Designing a Minibinder for Chorismate Mutase

The target is chorismate mutase, an enzyme that converts chorismate to prephenate in the biosynthesis of aromatic amino acids.

The target sequence is: MPVRGIRGATTVACDQQQDVLASTSELLEQMQRVNSFALPEIAAVLFTATSDIHSVFPARAARNMGWGQVPLLCFQEVETEGALPLCIRILILWNTDLNQDQIKHVYLHGAEILRPDLISE

The starting binder, 89 residues long, is: DRYLTEEEKSIIRKMLRVVRRLAEDDPELVELIEEAFRIAEEAGLDEIIEEFERIAEKIKGSGNRMVYHIFLQVIKYLKRIRAEWLRSR

In silico complex, binder last:
Amino acid sequence: MPVRGIRGATTVACDQQQDVLASTSELLEQMQRVNSFALPEIAAVLFTATSDIHSVFPARAARNMGWGQVPLLCFQEVETEGALPLCIRILILWNTDLNQDQIKHVYLHGAEILRPDLISE
Amino acid sequence: DRYLTEEEKSIIRKMLRVVRRLAEDDPELVELIEEAFRIAEEAGLDEIIEEFERIAEKIKGSGNRMVYHIFLQVIKYLKRIRAEWLRSR
């Protein structure tokens, strides 16, 4: 059974614990819903946050959702000129027989700009 | 000047809708973004880029960092279209 990557990204309104947790939870829920994965199938969830987010670890949202048995790790996003502010990115490593082109990636709020080809009419 | 295709215009409209939604609580920013919509429908690519850079400076002056950085992504996309067109000549 191969490992496939699910990419997700979102932006938060401001760096407050409630906003970070709510936006991260929303992103995780959407990633699960569109791919229909079960938690035992997940090898790990990796989070990045831009350096302007420091109120809480985004991974706390996953624990609050009952993902406590999934390996979780948070990183600071690489700082680059012109990068999105207040941005959370998630990589889910999923054990699945699906091909990588069947994986559905999720871009929400300000992060929708990263995949304009996926924005709905 | 090179004009945008309908497909390119559709993508630009989608990107500007993201910007407008992020700016919805600030009427002055909304007006700047409505100006950007109008320019993208009418002008050639070089003119669109020039006018969007002018609008970006006004957005920067407003202090809304999120709207500013997201609007810069629209300009980046337009510049990529121009670069691809120039290389295909």

The site on the target takes in a helical stretch from Gly110 to Pro116, the chain beyond it as far as Glu121, and a loop from Gly82 to Leu86, with Thr11 and Asp52 nearby. The binder faces this surface with its first and fourth helices. All structures and binding outcomes described here are computed, not measured. Each design is made from the best design so far and compared with it.

The first mutation is Arg21Gln, in the binder's first helix, where the arginine forms a salt bridge with the target's Glu112. Predicted affinity for the target after this change is greatly reduced, and the starting design stays. No reliable bound arrangement emerges. Glutamine is polar but neutral, so the likely cause is the loss of a positive charge beside the glutamate.

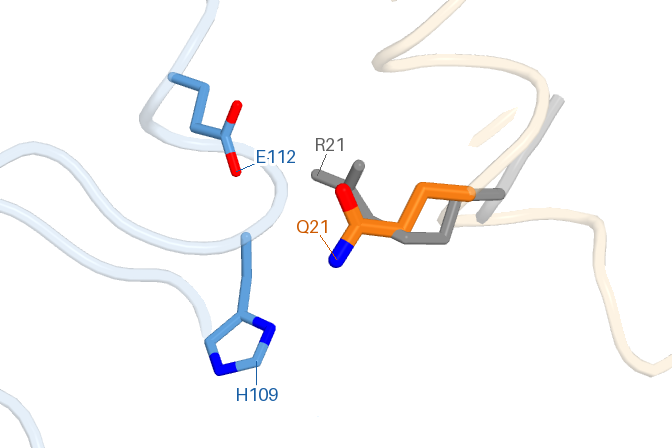
Arg21Gln near the target's His109 and Glu112, with the old side chain in gray, the new one in orange and target residues in blue. The close-ups each come from a single predicted structure, whose polar contacts are dashed; the text follows the consensus of the predictions, so the two can differ.

Leu22Gln alters the neighboring binder residue, which only grazes the target's Gly110. The mutation is predicted to improve binding, and this becomes the best design so far. Gln22 lies lightly against the target's His109 and Gly110. Elsewhere, binder His69 gains a hydrogen bond to the backbone of Ala83, while binder Ser10 loses its bond to Glu121 and binder Gln73 leaves Leu84. These mixed changes offer no clear explanation for the gain.

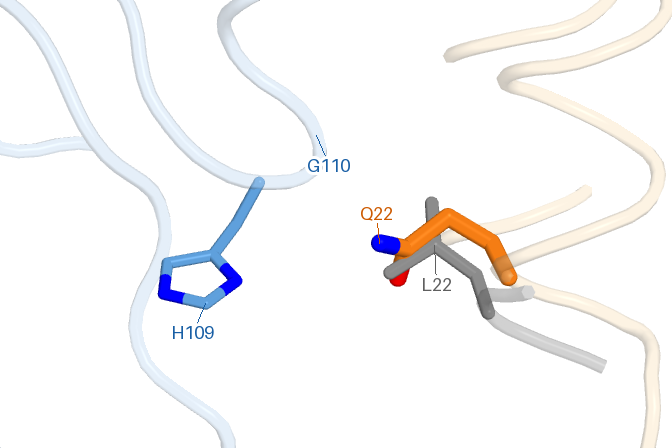
Leu22Gln beside the target's His109 and Gly110.

Met15Ile replaces a first-helix methionine that rests on the target's Ile113 and Pro116. Taken on its own, it appears to disfavor binding strongly in the model, and it is discarded. The complex has no dependable predicted arrangement. Isoleucine is also hydrophobic, but it is shorter and branches near the backbone, so it probably cannot follow the surface as flexible methionine does.

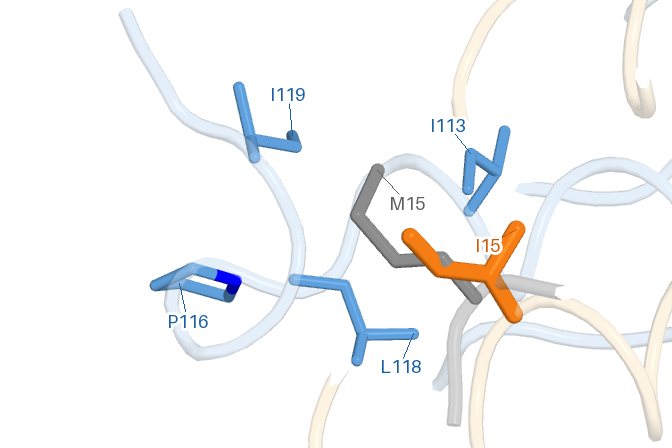
Met15Ile with the target's Ile113, Pro116, Leu118 and Ile119.

Arg21Gln/Leu72Glu changes the binder's partner for Glu112 together with a fourth-helix leucine that brushes the target's Gly82. Calculations indicate that the pair strongly disfavors complex formation, so neither mutation is kept. Again the binder cannot be placed with confidence. Arg21Gln alone was enough for a large loss in the starting design, so little can be learned about Glu72.

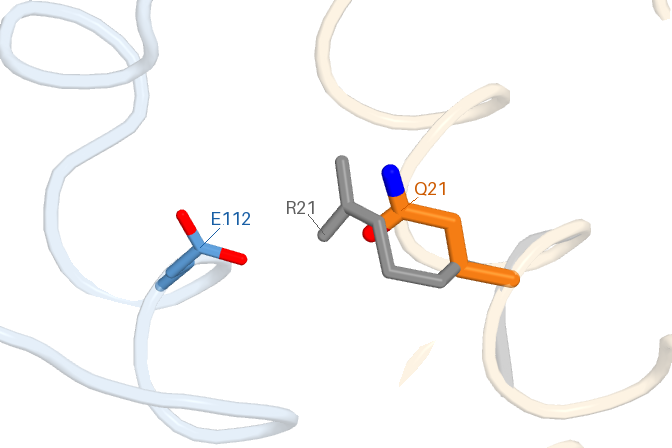
Arg21Gln and the target's Glu112, with the variant laid onto the earlier design's pose.

Lys14Glu reverses the charge of a first-helix residue that lies against the target's Ile119 and forms a salt bridge with Glu121. In the prediction, this mutant looks like a step backward, and Lys14 stays. The binder shifts, with Glu14 pairing with the target's Arg115 and touching Leu118. Binder Ile11 and Met15 also meet Leu118, but Met15 loses Pro116 and binder Val18 loses Ile119. Repulsion from Glu121 plausibly drives the move, and the new contacts do not seem to repay it.

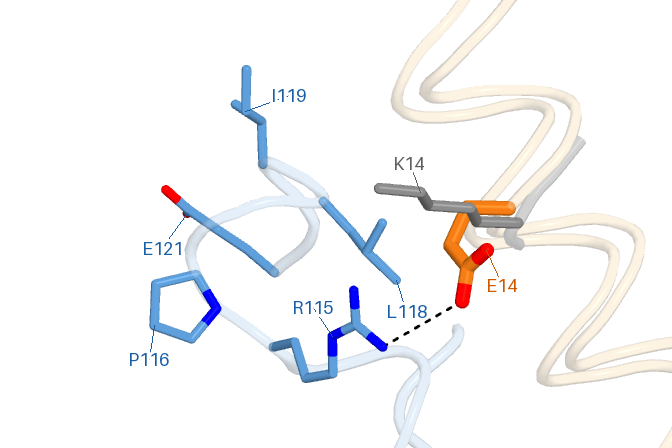
Lys14Glu among the target's Arg115, Leu118, Ile119 and Glu121.

Lys14Glu/Arg65Lys combines that reversal with a change to the fourth-helix arginine that pairs with the target's Asp52. The expected effect on binding is to weaken it, and the pair is set aside. The binder shifts again, Glu14 turns to Arg115 and Leu118, and the same contacts with Pro116 and Ile119 disappear. Lys65 only skims the target's Pro85, while binder Arg80 gains a hydrogen bond to the backbone of Ser120. The result resembles Lys14Glu alone, leaving the value of the Asp52 bridge uncertain.

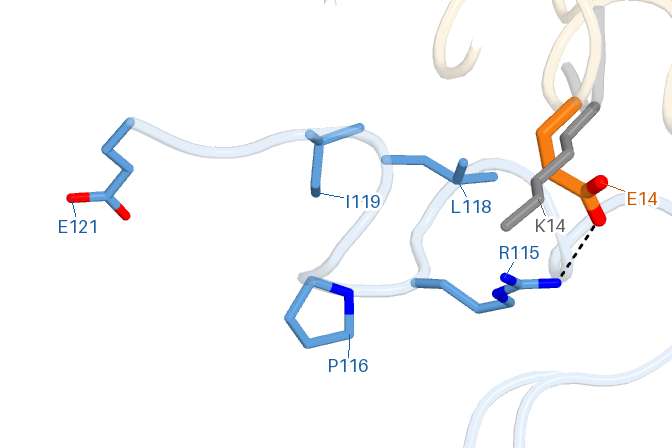
Lys14Glu, from the double mutant, among the target's Arg115, Leu118, Ile119 and Glu121.

His69Lys concerns a fourth-helix histidine that lies along the target's Gly82, Leu84 and Pro85 and hydrogen-bonds to the backbone of Ala83. Predicted affinity after the mutation is essentially unchanged, and His69 is retained. Lys69 keeps only the contact with Pro85, and binder Gln22 settles against Gly110. The histidine's many contacts may therefore contribute less than their appearance suggests.

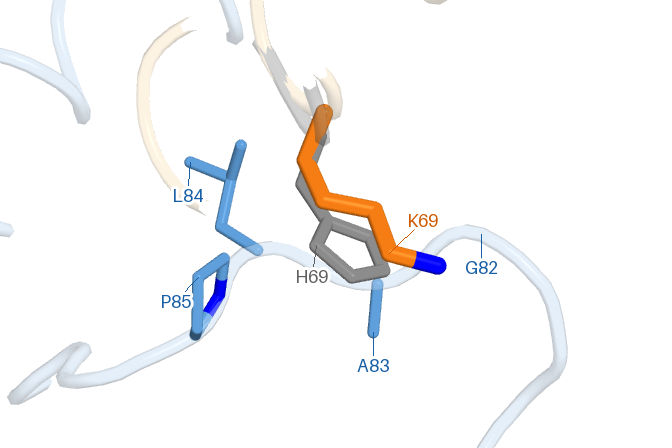
His69Lys along the target's Gly82, Ala83, Leu84 and Pro85.

Arg17His replaces another first-helix residue that forms a salt bridge with the target's Glu121. It has little or no effect on computed binding and is not adopted. The shorter, mostly neutral histidine hardly reaches the glutamate. Binder Lys14 still serves Glu121, which may make a second positive partner dispensable.

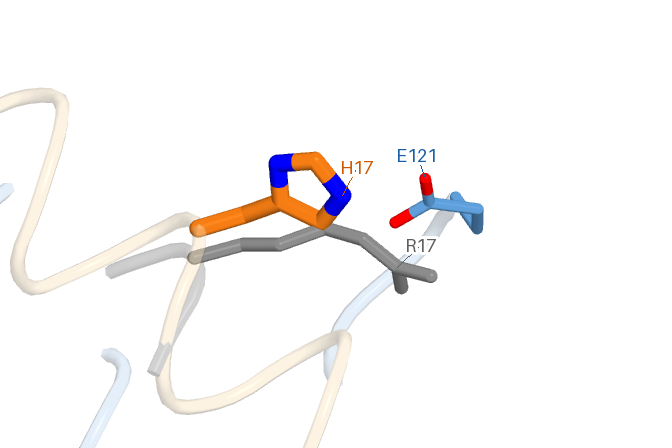
Arg17His near the target's Glu121.

Lys14Arg exchanges one basic side chain for another at the position that contacts the target's Ile119 and Glu121. Taken on its own, it appears binding-neutral in the model, so the lysine remains. Arg14 preserves the salt bridge, lies against both residues and adds a hydrogen bond to the backbone of Ile119. Together with Lys14Glu, this suggests that the positive charge matters more than which residue supplies it.

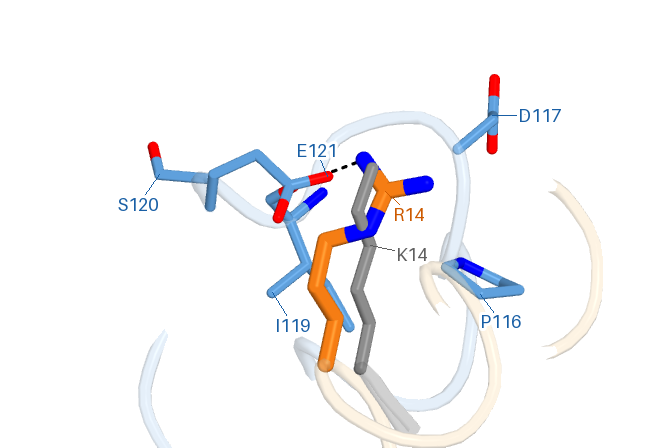
Lys14Arg with the target's Pro116, Ile119, Ser120 and Glu121.

Gln73Leu alters a fourth-helix glutamine that touches the target's Ile113 and hydrogen-bonds to the backbone of Gly82. Calculations indicate that it is roughly neutral toward complex formation, and it is not carried forward. Leu73 keeps the Ile113 contact but cannot make the hydrogen bond, and binder His69 loses its bond to Ala83. Either these bonds are worth little or the more hydrophobic contact offsets their loss.

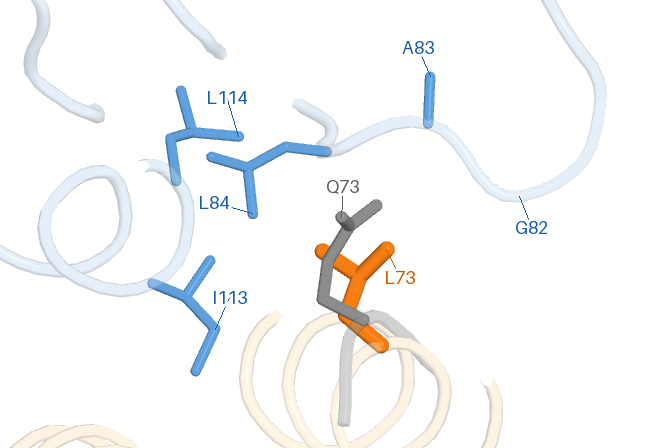
Gln73Leu between the target's Gly82, Leu84, Ile113 and Leu114.

Gln73Tyr puts an aromatic ring in place of the same glutamine, next to the target's Gly82 and Ile113. This mutant looks like an improvement in the prediction and becomes the best design so far. Tyr73 gives up the backbone hydrogen bond but covers both Ile113 and Leu114. The ring probably helps by burying hydrophobic surface that leucine does not reach. Binder Gln22 also packs against Gly110, but it does so in several designs that bring no gain.

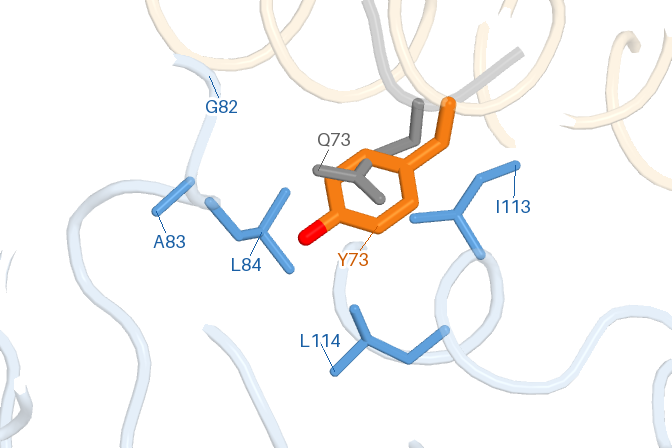
Gln73Tyr between the target's Gly82, Leu84, Ile113 and Leu114.

Met15Trp brings the largest side chain to the binder position resting on the target's Ile113 and Pro116. Its predicted effect on binding is to weaken it greatly, and Met15 stays. Tryptophan touches the same residues, so the contacts alone do not explain the loss. A rigid, bulky ring may simply fit this spot poorly.

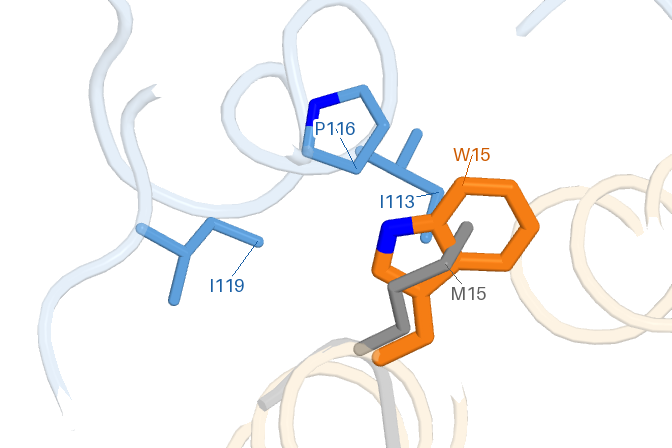
Met15Trp against the target's Ile113, Pro116 and Ile119.

Met15Ile is now made in the Tyr73 background, where the methionine still spans the target's Ile113 and Pro116. Predicted affinity is greatly reduced, and the mutation is dropped. This time the binder can be placed, and Ile15 touches Pro116 but not Ile113. That supports the inference that isoleucine lacks the necessary reach.

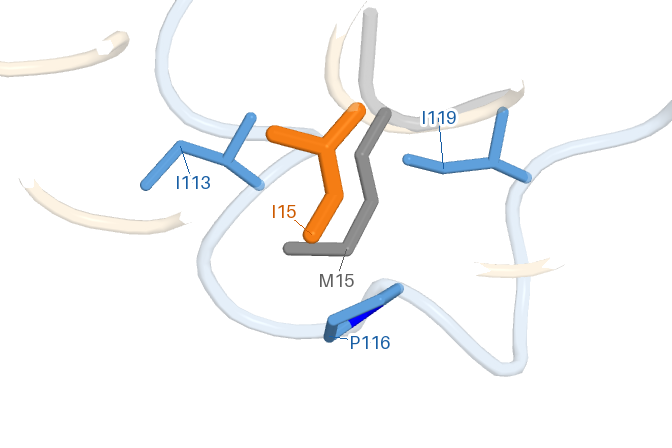
Met15Ile against the target's Ile113, Pro116 and Ile119.

Arg21Phe/Leu72Phe puts aromatic rings in place of the binder's salt bridge to Glu112 and its slight contact with Gly82. The pair is predicted to weaken binding severely and is discarded. Neither phenylalanine holds a lasting contact with the target. Losing the charge at position 21 is the likely cause, given Arg21Gln, although Phe72 may share the blame.

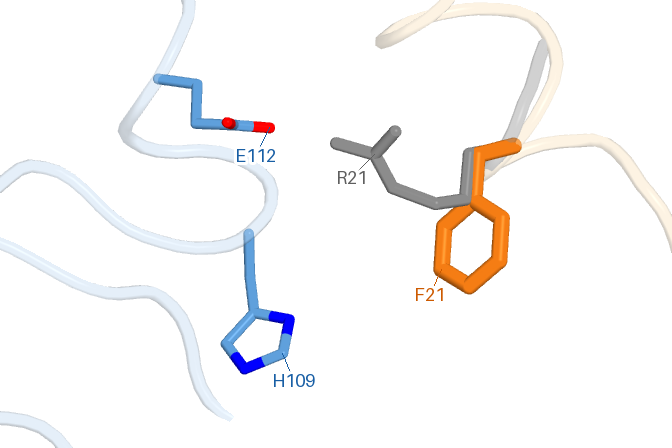
Arg21Phe near the target's His109 and Glu112.

Met15Phe sets a smaller ring than tryptophan at the binder's contact with Ile113 and Pro116. Taken on its own, it appears to disfavor computed binding strongly, and methionine is retained. Phe15 touches both target residues, while binder Lys14 loses a hydrogen bond to the backbone of Ile119 that is present in the best design so far. With one branched and two aromatic replacements all faring badly, the position seems to need methionine's slender, flexible shape.

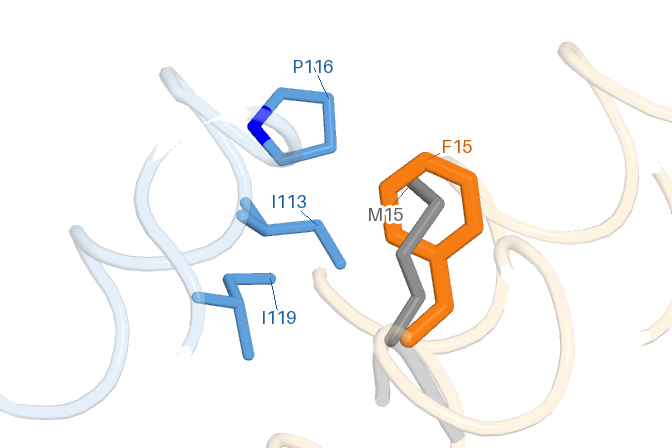
Met15Phe against the target's Ile113, Pro116 and Ile119.

Arg21Lys/Tyr73Trp changes the binder's partner for Glu112 and the ring that covers Ile113 and Leu114. Calculations indicate that the pair is about neutral toward complex formation, so Arg21 and Tyr73 remain. Lys21 makes no persistent contact, and binder Lys14 loses its backbone hydrogen bond. Trp73 keeps tyrosine's contacts, adds the target's Leu84 and hydrogen-bonds to the backbone of Gly82. Its gains may offset a loss at position 21, or a positive charge near Glu112 may suffice without a fixed salt bridge. This design cannot distinguish the two.

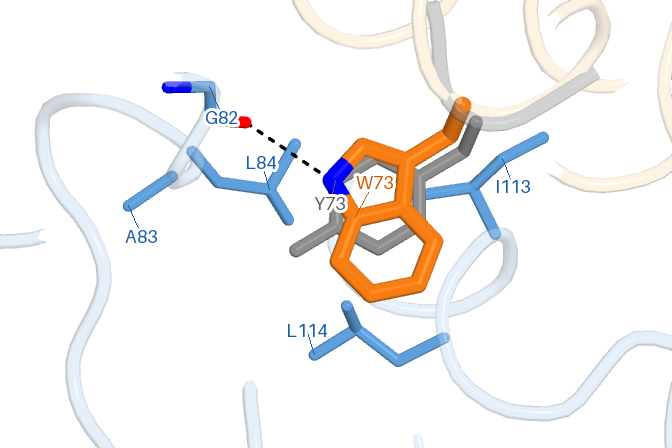
Tyr73Trp with the target's Gly82, Leu84, Ile113 and Leu114.

Gln22Leu/Ile70Ala restores the binder's original leucine where glutamine rests on the target's Gly110, and trims a fourth-helix isoleucine that packs against Gly110 and Ile113. In the prediction, this mutant looks like an improvement, and both mutations are carried forward. Leu22 keeps the Gly110 contact, Ala70 only lightly touches the target's Leu84 and Ile113, and binder Lys14 loses its backbone hydrogen bond. The contacts do not explain the gain. A smaller residue at position 70 might let the helices seat more comfortably, but neither mutation is tested alone in this background.

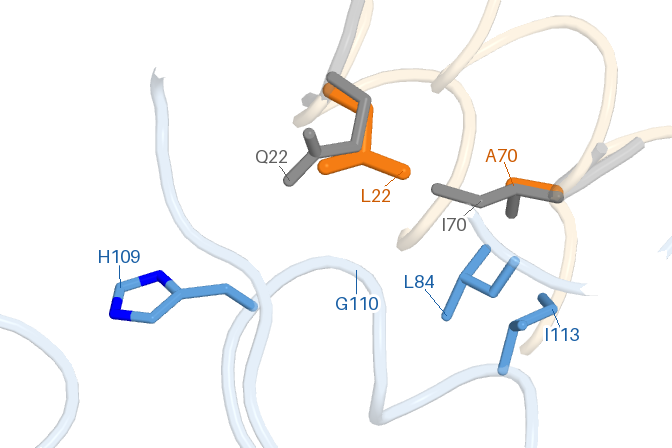
Gln22Leu/Ile70Ala with the target's Leu84, His109, Gly110 and Ile113.

Leu78Ala shortens a fourth-helix residue that has no lasting contact with the target. Its expected effect on binding is to leave it much as it is, and Leu78 is kept. Ala78 likewise stays clear of the target, which probably accounts for the result. Binder Ile11 gains a contact with Pro116 and Lys14 regains its hydrogen bond to Ile119, without evident benefit.

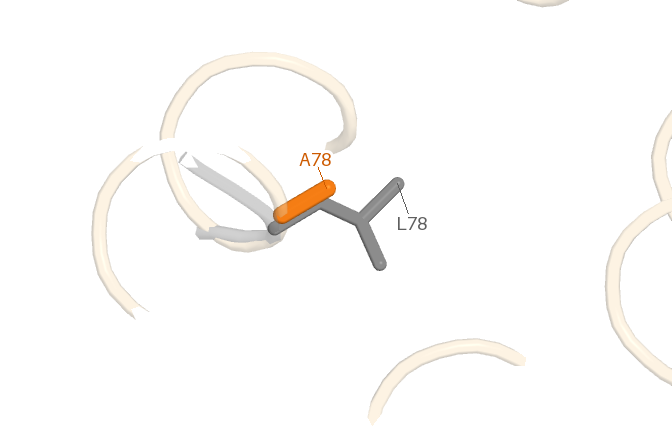
Leu78Ala, with no target residue close enough to be drawn.

The best design overall is the one produced by Gln22Leu/Ile70Ala. Because position 22 has returned to leucine, it differs from the start only by Ile70Ala/Gln73Tyr. It is predicted to bind far better than the starting design, and its interface is modelled with confidence.

Its sequence is: DRYLTEEEKSIIRKMLRVVRRLAEDDPELVELIEEAFRIAEEAGLDEIIEEFERIAEKIKGSGNRMVYHAFLYVIKYLKRIRAEWLRSR

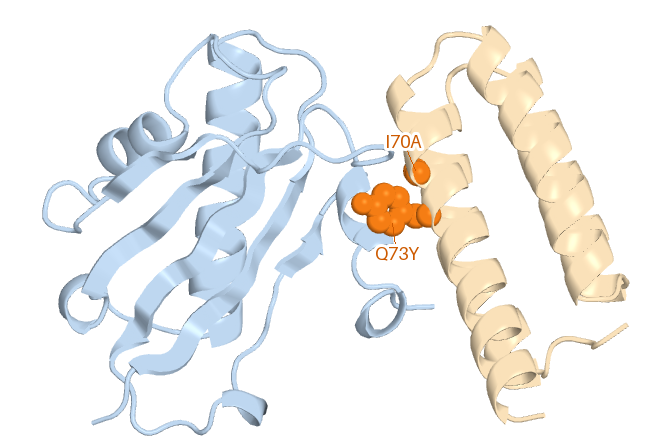
The whole final complex, with the target in pale blue, the binder in pale orange and the side chains that differ from the start as orange spheres.

The predictions favor a binder that covers the target's hydrophobic patch around Ile113 with well-fitted side chains. Binder position 15 calls for methionine across Ile113 and Pro116, with Val18 packing nearby. Position 73 favors an aromatic ring that reaches Leu114, with tyrosine the best supported. Alanine at position 70 is favored in combination with Leu22. Against the target's loop around Pro85, the binder presents Arg65, Met66 and His69, although the histidine can give way to lysine and Met66 is untested.

The predictions also favor positive charge opposite the target's glutamates: lysine or arginine at binder position 14 for Glu121, and a basic residue, most securely arginine, at position 21 for Glu112. Positions 17 and 78 appear more tolerant. The changes to avoid are an acidic residue at position 14, an uncharged one at position 21, and branched or aromatic replacements for Met15.